# Side-chain swaps in a minibinder against a winged helix-turn-helix regulator

The surface this binder covers is a largely hydrophobic stretch of helices and strands, bordered by loops that carry histidines and other polar side chains. It belongs to a winged helix-turn-helix transcriptional regulator from Alphaproteobacteria, and the sequence may be just one domain of that protein. The binder has 94 residues and meets it with two helices.

Target: MLCHLLRHPRQVISRQELIEAVWRGHPVDPRTIDAHMVHLRKALTHGGERNLIQTVRSAGYLLDVEI

Starting binder: HLSAKEKVAKRKKEHEEDQGMVNLLMEYARLQKKRNLKRALAELKKEGIDTPEARREVYRMLNAIDRKVRSRFKRAARQLEKEYAAEVEKVYNQ

Predicted starting complex, target first:
Amino acid sequence: MLCHLLRHPRQVISRQELIEAVWRGHPVDPRTIDAHMVHLRKALTHGGERNLIQTVRSAGYLLDVEI
Amino acid sequence: HLSAKEKVAKRKKEHEEDQGMVNLLMEYARLQKKRNLKRALAELKKEGIDTPEARREVYRMLNAIDRKVRSRFKRAARQLEKEYAAEVEKVYNQ
Repeated sequence: MLCHLLRHPRQVISRQELIEAVWRGHPVDPRTIDAHMVHLRKALTHGGERNLIQTVRSAGYLLDVEI
Repeated sequence: HLSAKEKVAKRKKEHEEDQGMVNLLMEYARLQKKRNLKRALAELKKEGIDTPEARREVYRMLNAIDRKVRSRFKRAARQLEKEYAAEVEKVYNQ
């Protein structure tokens, strides 16, 4: 009954937000960000669990959390 | 051509950036939970089902999701540290 109320618009994390938080706003090649995301996805799925990070083309990444 | 010291320094920087991304994503998940809670409670009022029981269920479900997501990212962080340590060891054993 209440599960439908927990559905929400997915919030995209922009590459600029990642740059501000991890690289202190210094210029970063987008391929570097994508490489780190590949590493993180591999670690998240290491035990066979599903991935939590989806790429949104040209916009960034989103957390696809289970409900 | 990089020396062993230069290879380790480069890998250490990349590892620190990986951990920074994990920390950011966990913070983002926490903020997303707060926003979803606010939205879910507002929807209970809009639909006329805003009871203490419904509120408790919303809190319970969102807290369970938050704990699961945080646990997933913490395990991923430990896996990344394990892989980093192994890579450094390989550099010094070549």

All structures and binding effects here are computed rather than measured, and they could be mistaken. Each mutant is compared with its parent, the best design up to that point, and every swap is on the binder.

## Mutant 1: E17Q, M21L, Y28F

On the first helix, E17 lies against target V22 and hydrogen-bonds to W23 and H36. M21 packs among target L18, V22, H36 and M37, and Y28 against target Q11, I13 and L63. Under these swaps, predicted affinity holds about steady, and the parent stays.

Q17 keeps only target H36, L21 contacts target H36, M37 and L40, and F28 shifts to target I13 and E17. Leucine probably serves because it keeps position 21 hydrophobic.

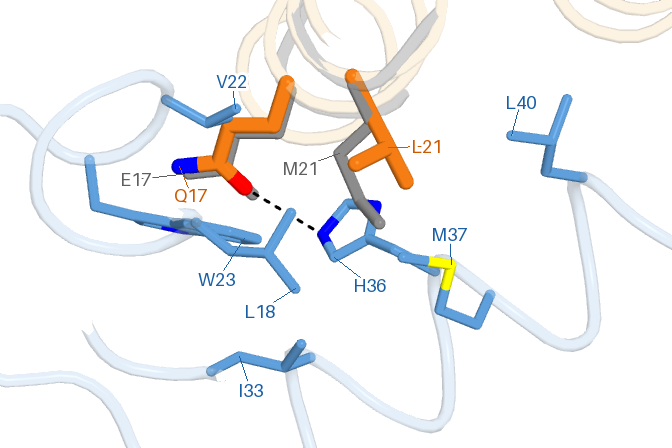
M21L and E17Q near target L18, V22, W23, H36, M37 and L40, with old side chains in gray, new ones in orange and target residues in blue. The close-ups each come from a single predicted structure, whose polar contacts are dashed; some don't hold up in repeat predictions, and the text doesn't count them.

## Mutant 2: M21K, F73A

M21 sits in the patch around target L18, V22 and M37, while F73, on the second helix, rests on target L44 and L63. Relative to the parent, the pair greatly weakens the predicted association.

No reliable bound arrangement emerges, so the new contacts are unknown. A charge among nonpolar groups and a gap left by the ring are both plausible causes.

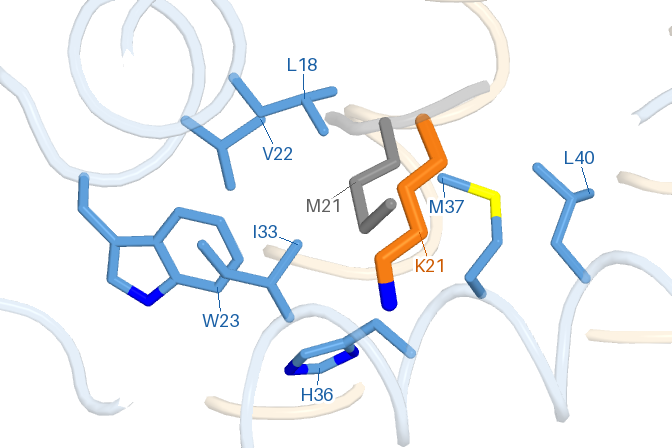
M21K, with the mutant laid onto the parent's pose, near target L18, V22, H36 and M37.

## Mutant 3: A54Y, L62Y, A76I

Along the second helix, A54 grazes target L2, L62 contacts target L6, and A76 sits against target A43 and L44. The model expects these swaps to make a looser binder.

Y54 reaches target L2, Y62 adds a hydrogen bond to the backbone of target L6, and I76 keeps alanine's partners. However, binder F73 loses target L44. Extra bulk at 76 may displace that neighboring ring, though either tyrosine could also be responsible.

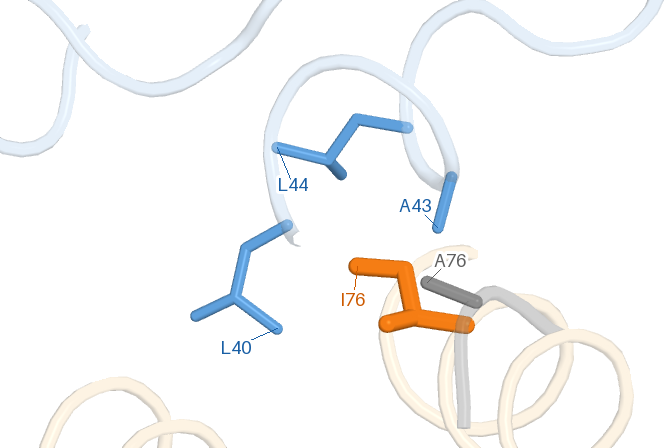
A76I beside target L40, A43 and L44.

## Mutant 4: R75K, A76F, Q79N

R75 forms a salt bridge with target E49, A76 faces target A43 and L44, and Q79 leans on target A43 and H46. The flag on this mutant is a predicted affinity loss.

K75 keeps the salt bridge and F76 extends to target L40, but the shorter N79 hardly reaches its partners. Binder F73 again loses target L44. Since both enlargements of A76 show this, space there appears limited, although neither is tested alone.

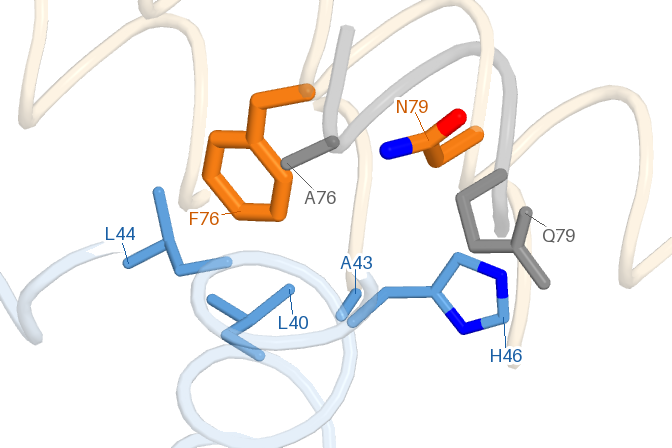
A76F and Q79N beside target L40, A43, L44 and H46.

## Mutant 5: E17D, R72E

E17 hydrogen-bonds to target W23 and H36. R72 forms a salt bridge with target E49, hydrogen-bonds to the backbone of target L44 and R50, and lies on target L52. With both swapped, computed affinity goes down.

D17 retains the bond to target W23, whereas E72 keeps only the packing on target L52. The charge reversal is the likelier cause: glutamate cannot donate hydrogen bonds to backbone carbonyls, and it should repel target E49.

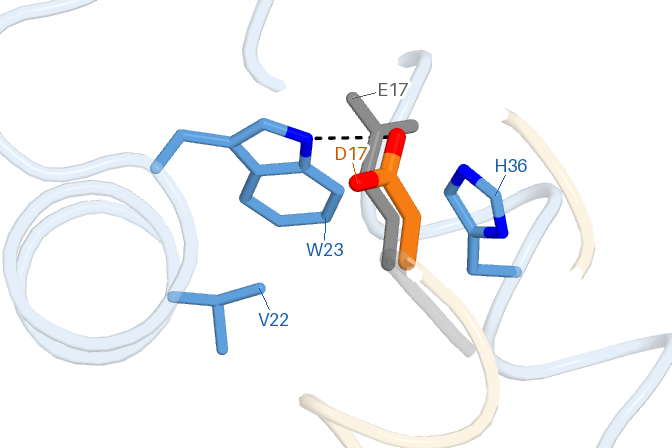
E17D near target V22, W23 and H36.

## Mutant 6: Y28A, R39Q, E57R

Y28 covers target Q11, I13 and L63, R39 touches target P9, and E57 touches target L2. These swaps leave the modelled association essentially unaltered, so the parent is kept.

A28 still meets target I13, Q39 moves to target H8, and R57 stays on target L2. The ring at 28 seems dispensable, and the charge at 57 appears to matter little.

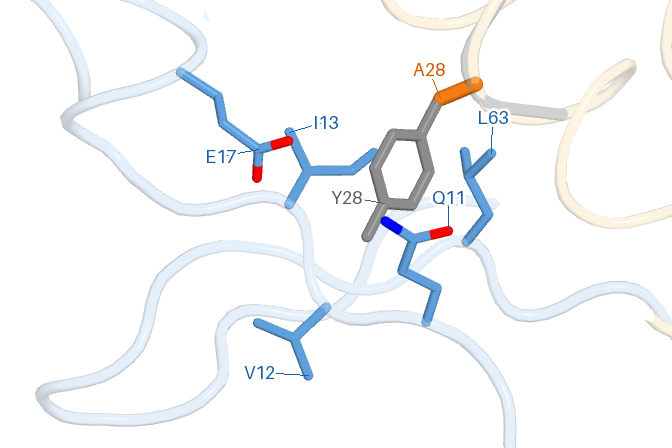
Y28A near target Q11, I13 and L63.

## Mutant 7: D18E, L44V

Binder D18 hydrogen-bonds to target H36, and binder L44 rests on target L5. The mutant is predicted to be neither noticeably tighter nor looser than the parent.

The longer E18 bonds to both target H36 and H39, while V44 almost loses target L5. The changes may cancel, or both may be minor. Neither is carried forward.

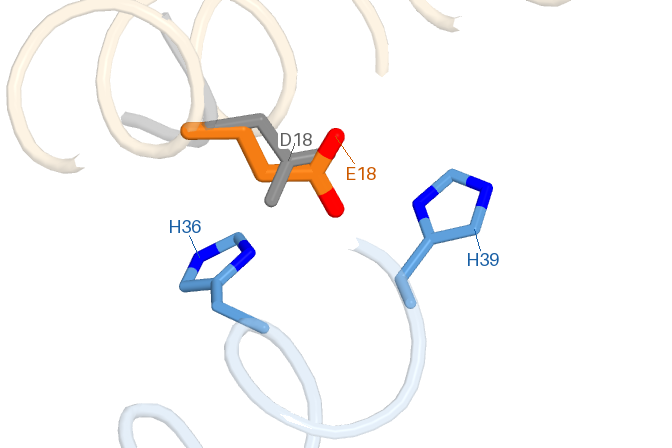
D18E beside target H36 and H39.

## Mutant 8: E17G, R35A

Binder E17 engages target V22, W23 and H36, and R35 hydrogen-bonds to target Q11. The prediction flags this pair as a possible no-op for affinity.

G17 only brushes the old partners and A35 has no stable contact, while binder M21 picks up target W23. The lost hydrogen bonds may be worth little because water can replace them. This also points toward R72E as the trouble in mutant 5.

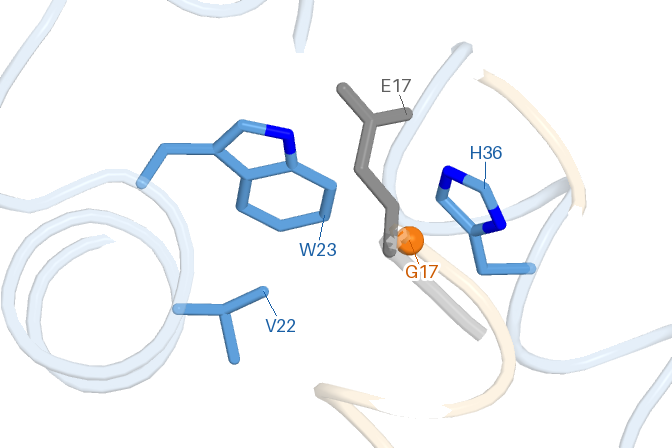
E17G near target V22, W23 and H36.

## Mutant 9: N36Y, R72I

N36 hydrogen-bonds to target H8, and R72 holds its polar network with target E49 and the nearby backbone. Under these swaps, predicted affinity falls.

Y36 lies against target H8 without the hydrogen bond, and I72 touches only target L52. Mutant 6 loses the same H8 bond at no evident cost, so the missing arginine is the better explanation.

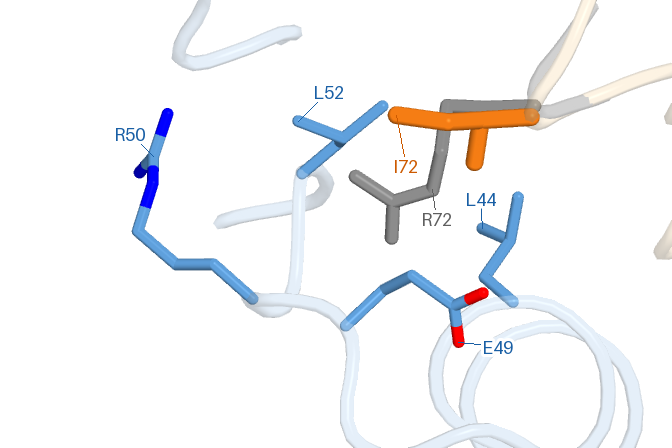
R72I near target L44, E49, R50 and L52.

## Mutant 10: D18S, E57M, R72K

D18 bonds to target H36, E57 contacts target L2, and R72 ties target E49 to the backbone of target L44 and R50. Relative to the parent, the swaps weaken the computed association.

S18 and M57 preserve their predecessors' contacts. K72 stays on target L52 but makes neither the salt bridge nor the backbone bonds. Positive charge alone seems insufficient, probably because this site needs arginine's reach and its broad guanidinium group, which can serve several acceptors at once.

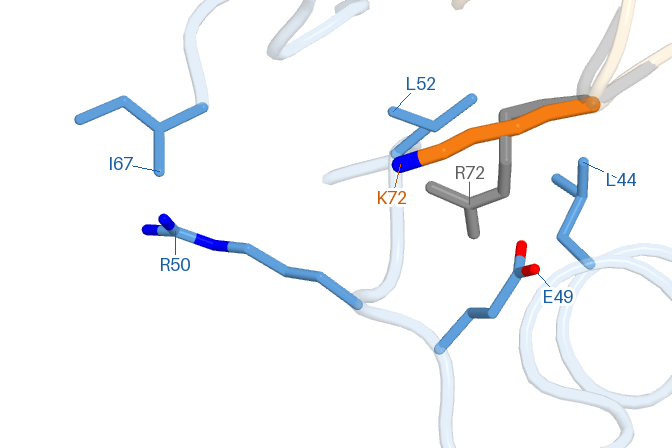
R72K near target L44, E49, R50 and L52.

## Mutant 11: D18L, Y28Q

On the first helix, D18 bonds to target H36, and Y28 lies across target Q11, I13 and L63. The model expects this pair to make a tighter binder, and the mutant becomes the parent.

Binder L18 packs against target H36 and H39, and Q28 keeps only target I13. Binder E14 and A40 gain contacts with target H36 and L5, respectively. Histidine rings offer flat faces that leucine can cover without the cost of stripping water from a charge. That would fit the lack of gain with glutamate or serine at 18, though Y28Q may contribute too.

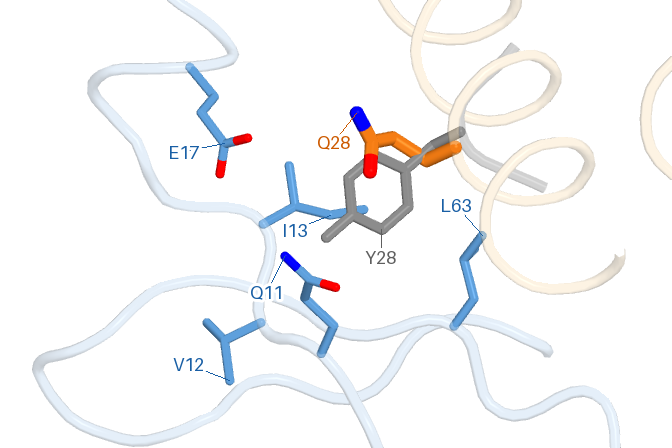
Y28Q near target Q11, I13 and L63.

## Mutant 12: E17D, V22E, R72F

In the new parent, binder E17 bonds to target W23 and H36, binder V22 touches target L40, and R72 retains its network around target E49. The flag here is a large predicted affinity loss.

The model cannot place this mutant with any confidence. Phenylalanine cannot supply arginine's polar bonds, and E22 would bring a charge toward target L40, so the penalties may compound.

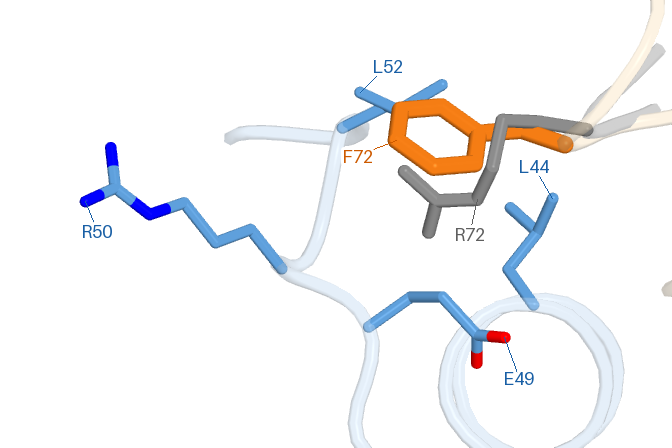
R72F near target L44, E49, R50 and L52.

## Mutant 13: A40V, V58P, M61I

These positions face the target's N-terminal end: A40 touches target L5, V58 skims target L2 and L5, and M61 lies on target L2 and L6. Under the swaps, predicted affinity stays about level, and the parent is unchanged.

V40 adds target L6, P58 meets target L2, and I61 keeps both of methionine's partners, while binder L44 loses target L5. This leucine-rich patch seems to accept various aliphatic shapes. Proline usually strains a helix, but no net cost shows here.

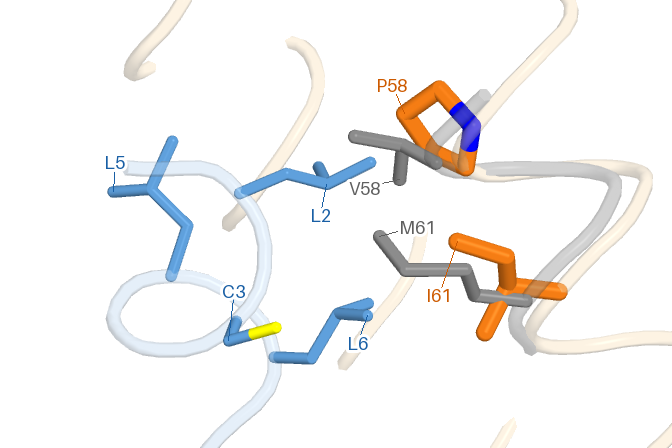
M61I and V58P near target L2, C3, L5 and L6.

## Mutant 14: L18D, M61Q, R72F

Binder L18 covers target H36 and H39, M61 contacts target L2 and L6, and R72 bonds to target E49 and the adjacent backbone. Together, the swaps sharply weaken the modelled association.

D18 hydrogen-bonds to both target histidines, Q61 loses target L2, and F72 keeps only target L52. The extra hydrogen bonds do not make up for what is lost. Arginine's removal probably combines with reduced hydrophobic cover at 18 and 61.

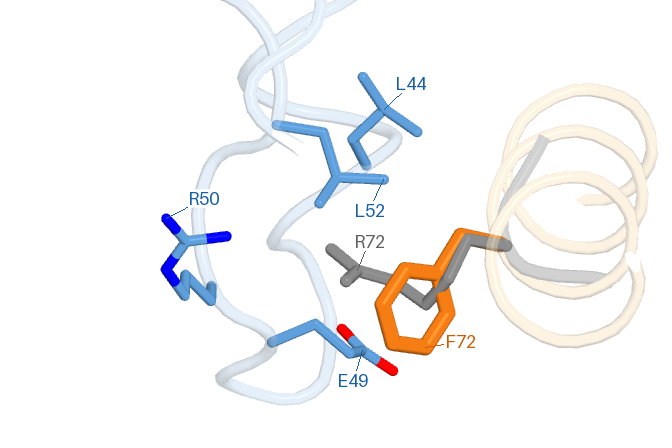
R72F in this mutant, beside target L44, E49, R50 and L52.

## Mutant 15: R11L, L24F, L25F

On the first helix, R11 scarcely reaches target H39, L24 rests on target L18 and A21, and L25 contacts only target L63. This mutant is predicted to be a tighter binder, and it takes over as parent.

L11 makes no lasting contact. F24 keeps leucine's partners and adds target I13 and E17, while F25 reaches into a pocket lined by target I13, M37, L40, I53, Y61 and L63. The rings probably fill hydrophobic space that the leucines leave open. Position 25 changes most, but the swaps are not separated.

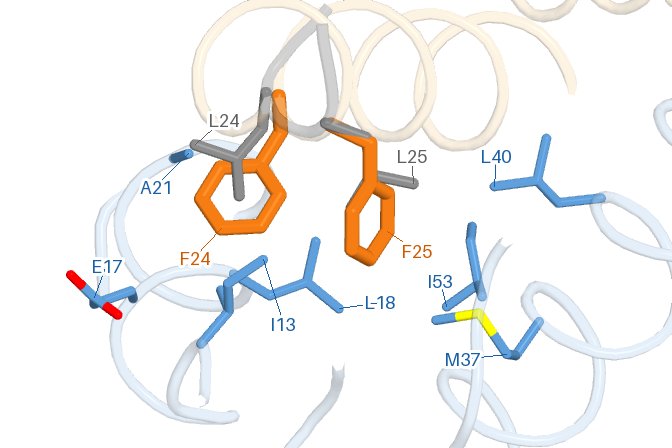
L25F and L24F among target I13, E17, L18, A21, M37, L40 and I53.

## Mutant 16: F24T, F73K, E83I

F24 spans target I13, E17, L18 and A21. F73 now lies on target L44, L52, I53 and L63, and E83 hydrogen-bonds to target H39. The model flags a large affinity loss.

T24 keeps only target L18 and A21, and neither K73 nor I83 holds a contact. As in mutant 2, removing F73 accompanies a severe predicted drop, which suggests its ring is an anchor. The other swaps may add to the damage.

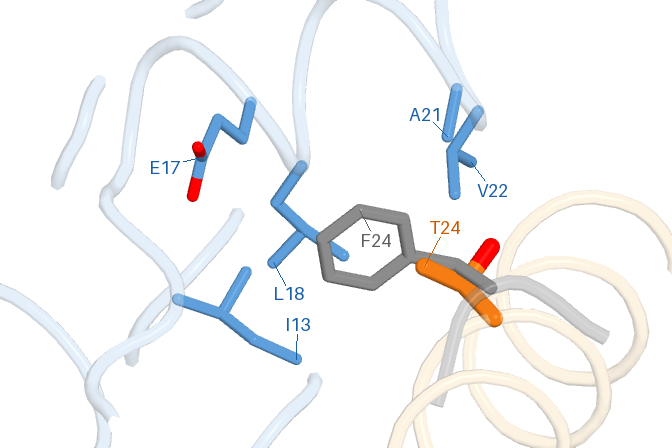
F24T near target I13, E17, L18 and A21.

## Mutant 17: F25L, M61F

F25 occupies the pocket bounded by target I13, M37, L40, I53, Y61 and L63, and M61 contacts target L2 and L6. Under this pair, computed affinity goes down, and the parent stands.

L25 falls back to target L63 alone, and F61 loses target L2. A loss with F24 still present supports a role for the ring at 25, although M61F could share the blame.

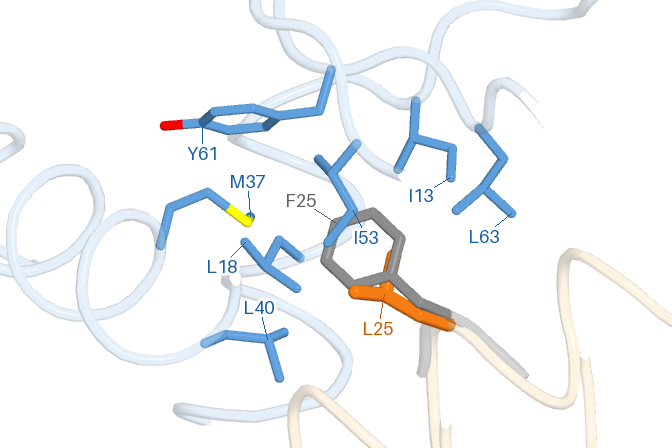
F25L among target I13, M37, L40, I53, Y61 and L63.

## The resulting design

The best design is mutant 15, which carries R11L, D18L, L24F, L25F and Y28Q. It is predicted to bind far better than the starting design, and its interface is modelled with confidence.

Final binder: HLSAKEKVAKLKKEHEELQGMVNFFMEQARLQKKRNLKRALAELKKEGIDTPEARREVYRMLNAIDRKVRSRFKRAARQLEKEYAAEVEKVYNQ

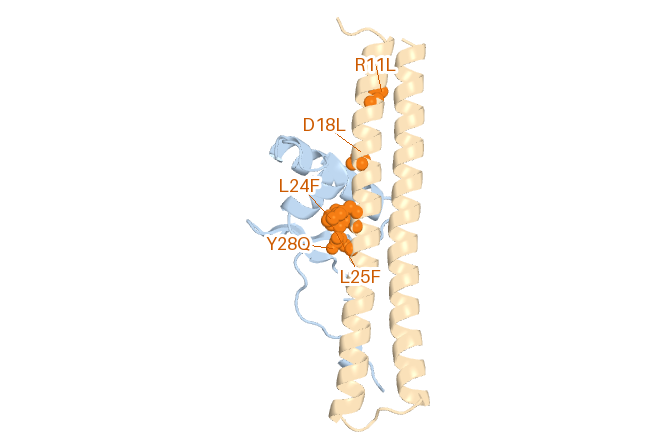
The whole final complex, with the target in pale blue, the binder in pale orange and side chains that differ from the start as orange spheres.

## What this target wants

The predictions favor a hydrophobic core with one specific polar anchor, though each assignment is inferred from combined swaps. On the binder's first helix, they favor phenylalanine at 25 in the pocket around target M37, L40 and I53, and another at 24 over target I13, L18 and A21. Position 21 suits methionine or leucine, and position 18 suits leucine against target H36 and H39.

On the second helix, they favor phenylalanine at 73, a small residue at 76, and methionine or isoleucine at 61. The polar anchor is arginine at 72, bonded to target E49 and the backbone of target L44 and R50. Every mutant that replaces it is predicted to bind more weakly, even with lysine.

Binder positions 17, 28, 35, 39 and 57 look more forgiving, and extra hydrogen bonds at 18 bring no evident reward. The predictions argue against adding charge at 21, 22 or 73, adding bulk at 76, shrinking the core rings, or giving up R72.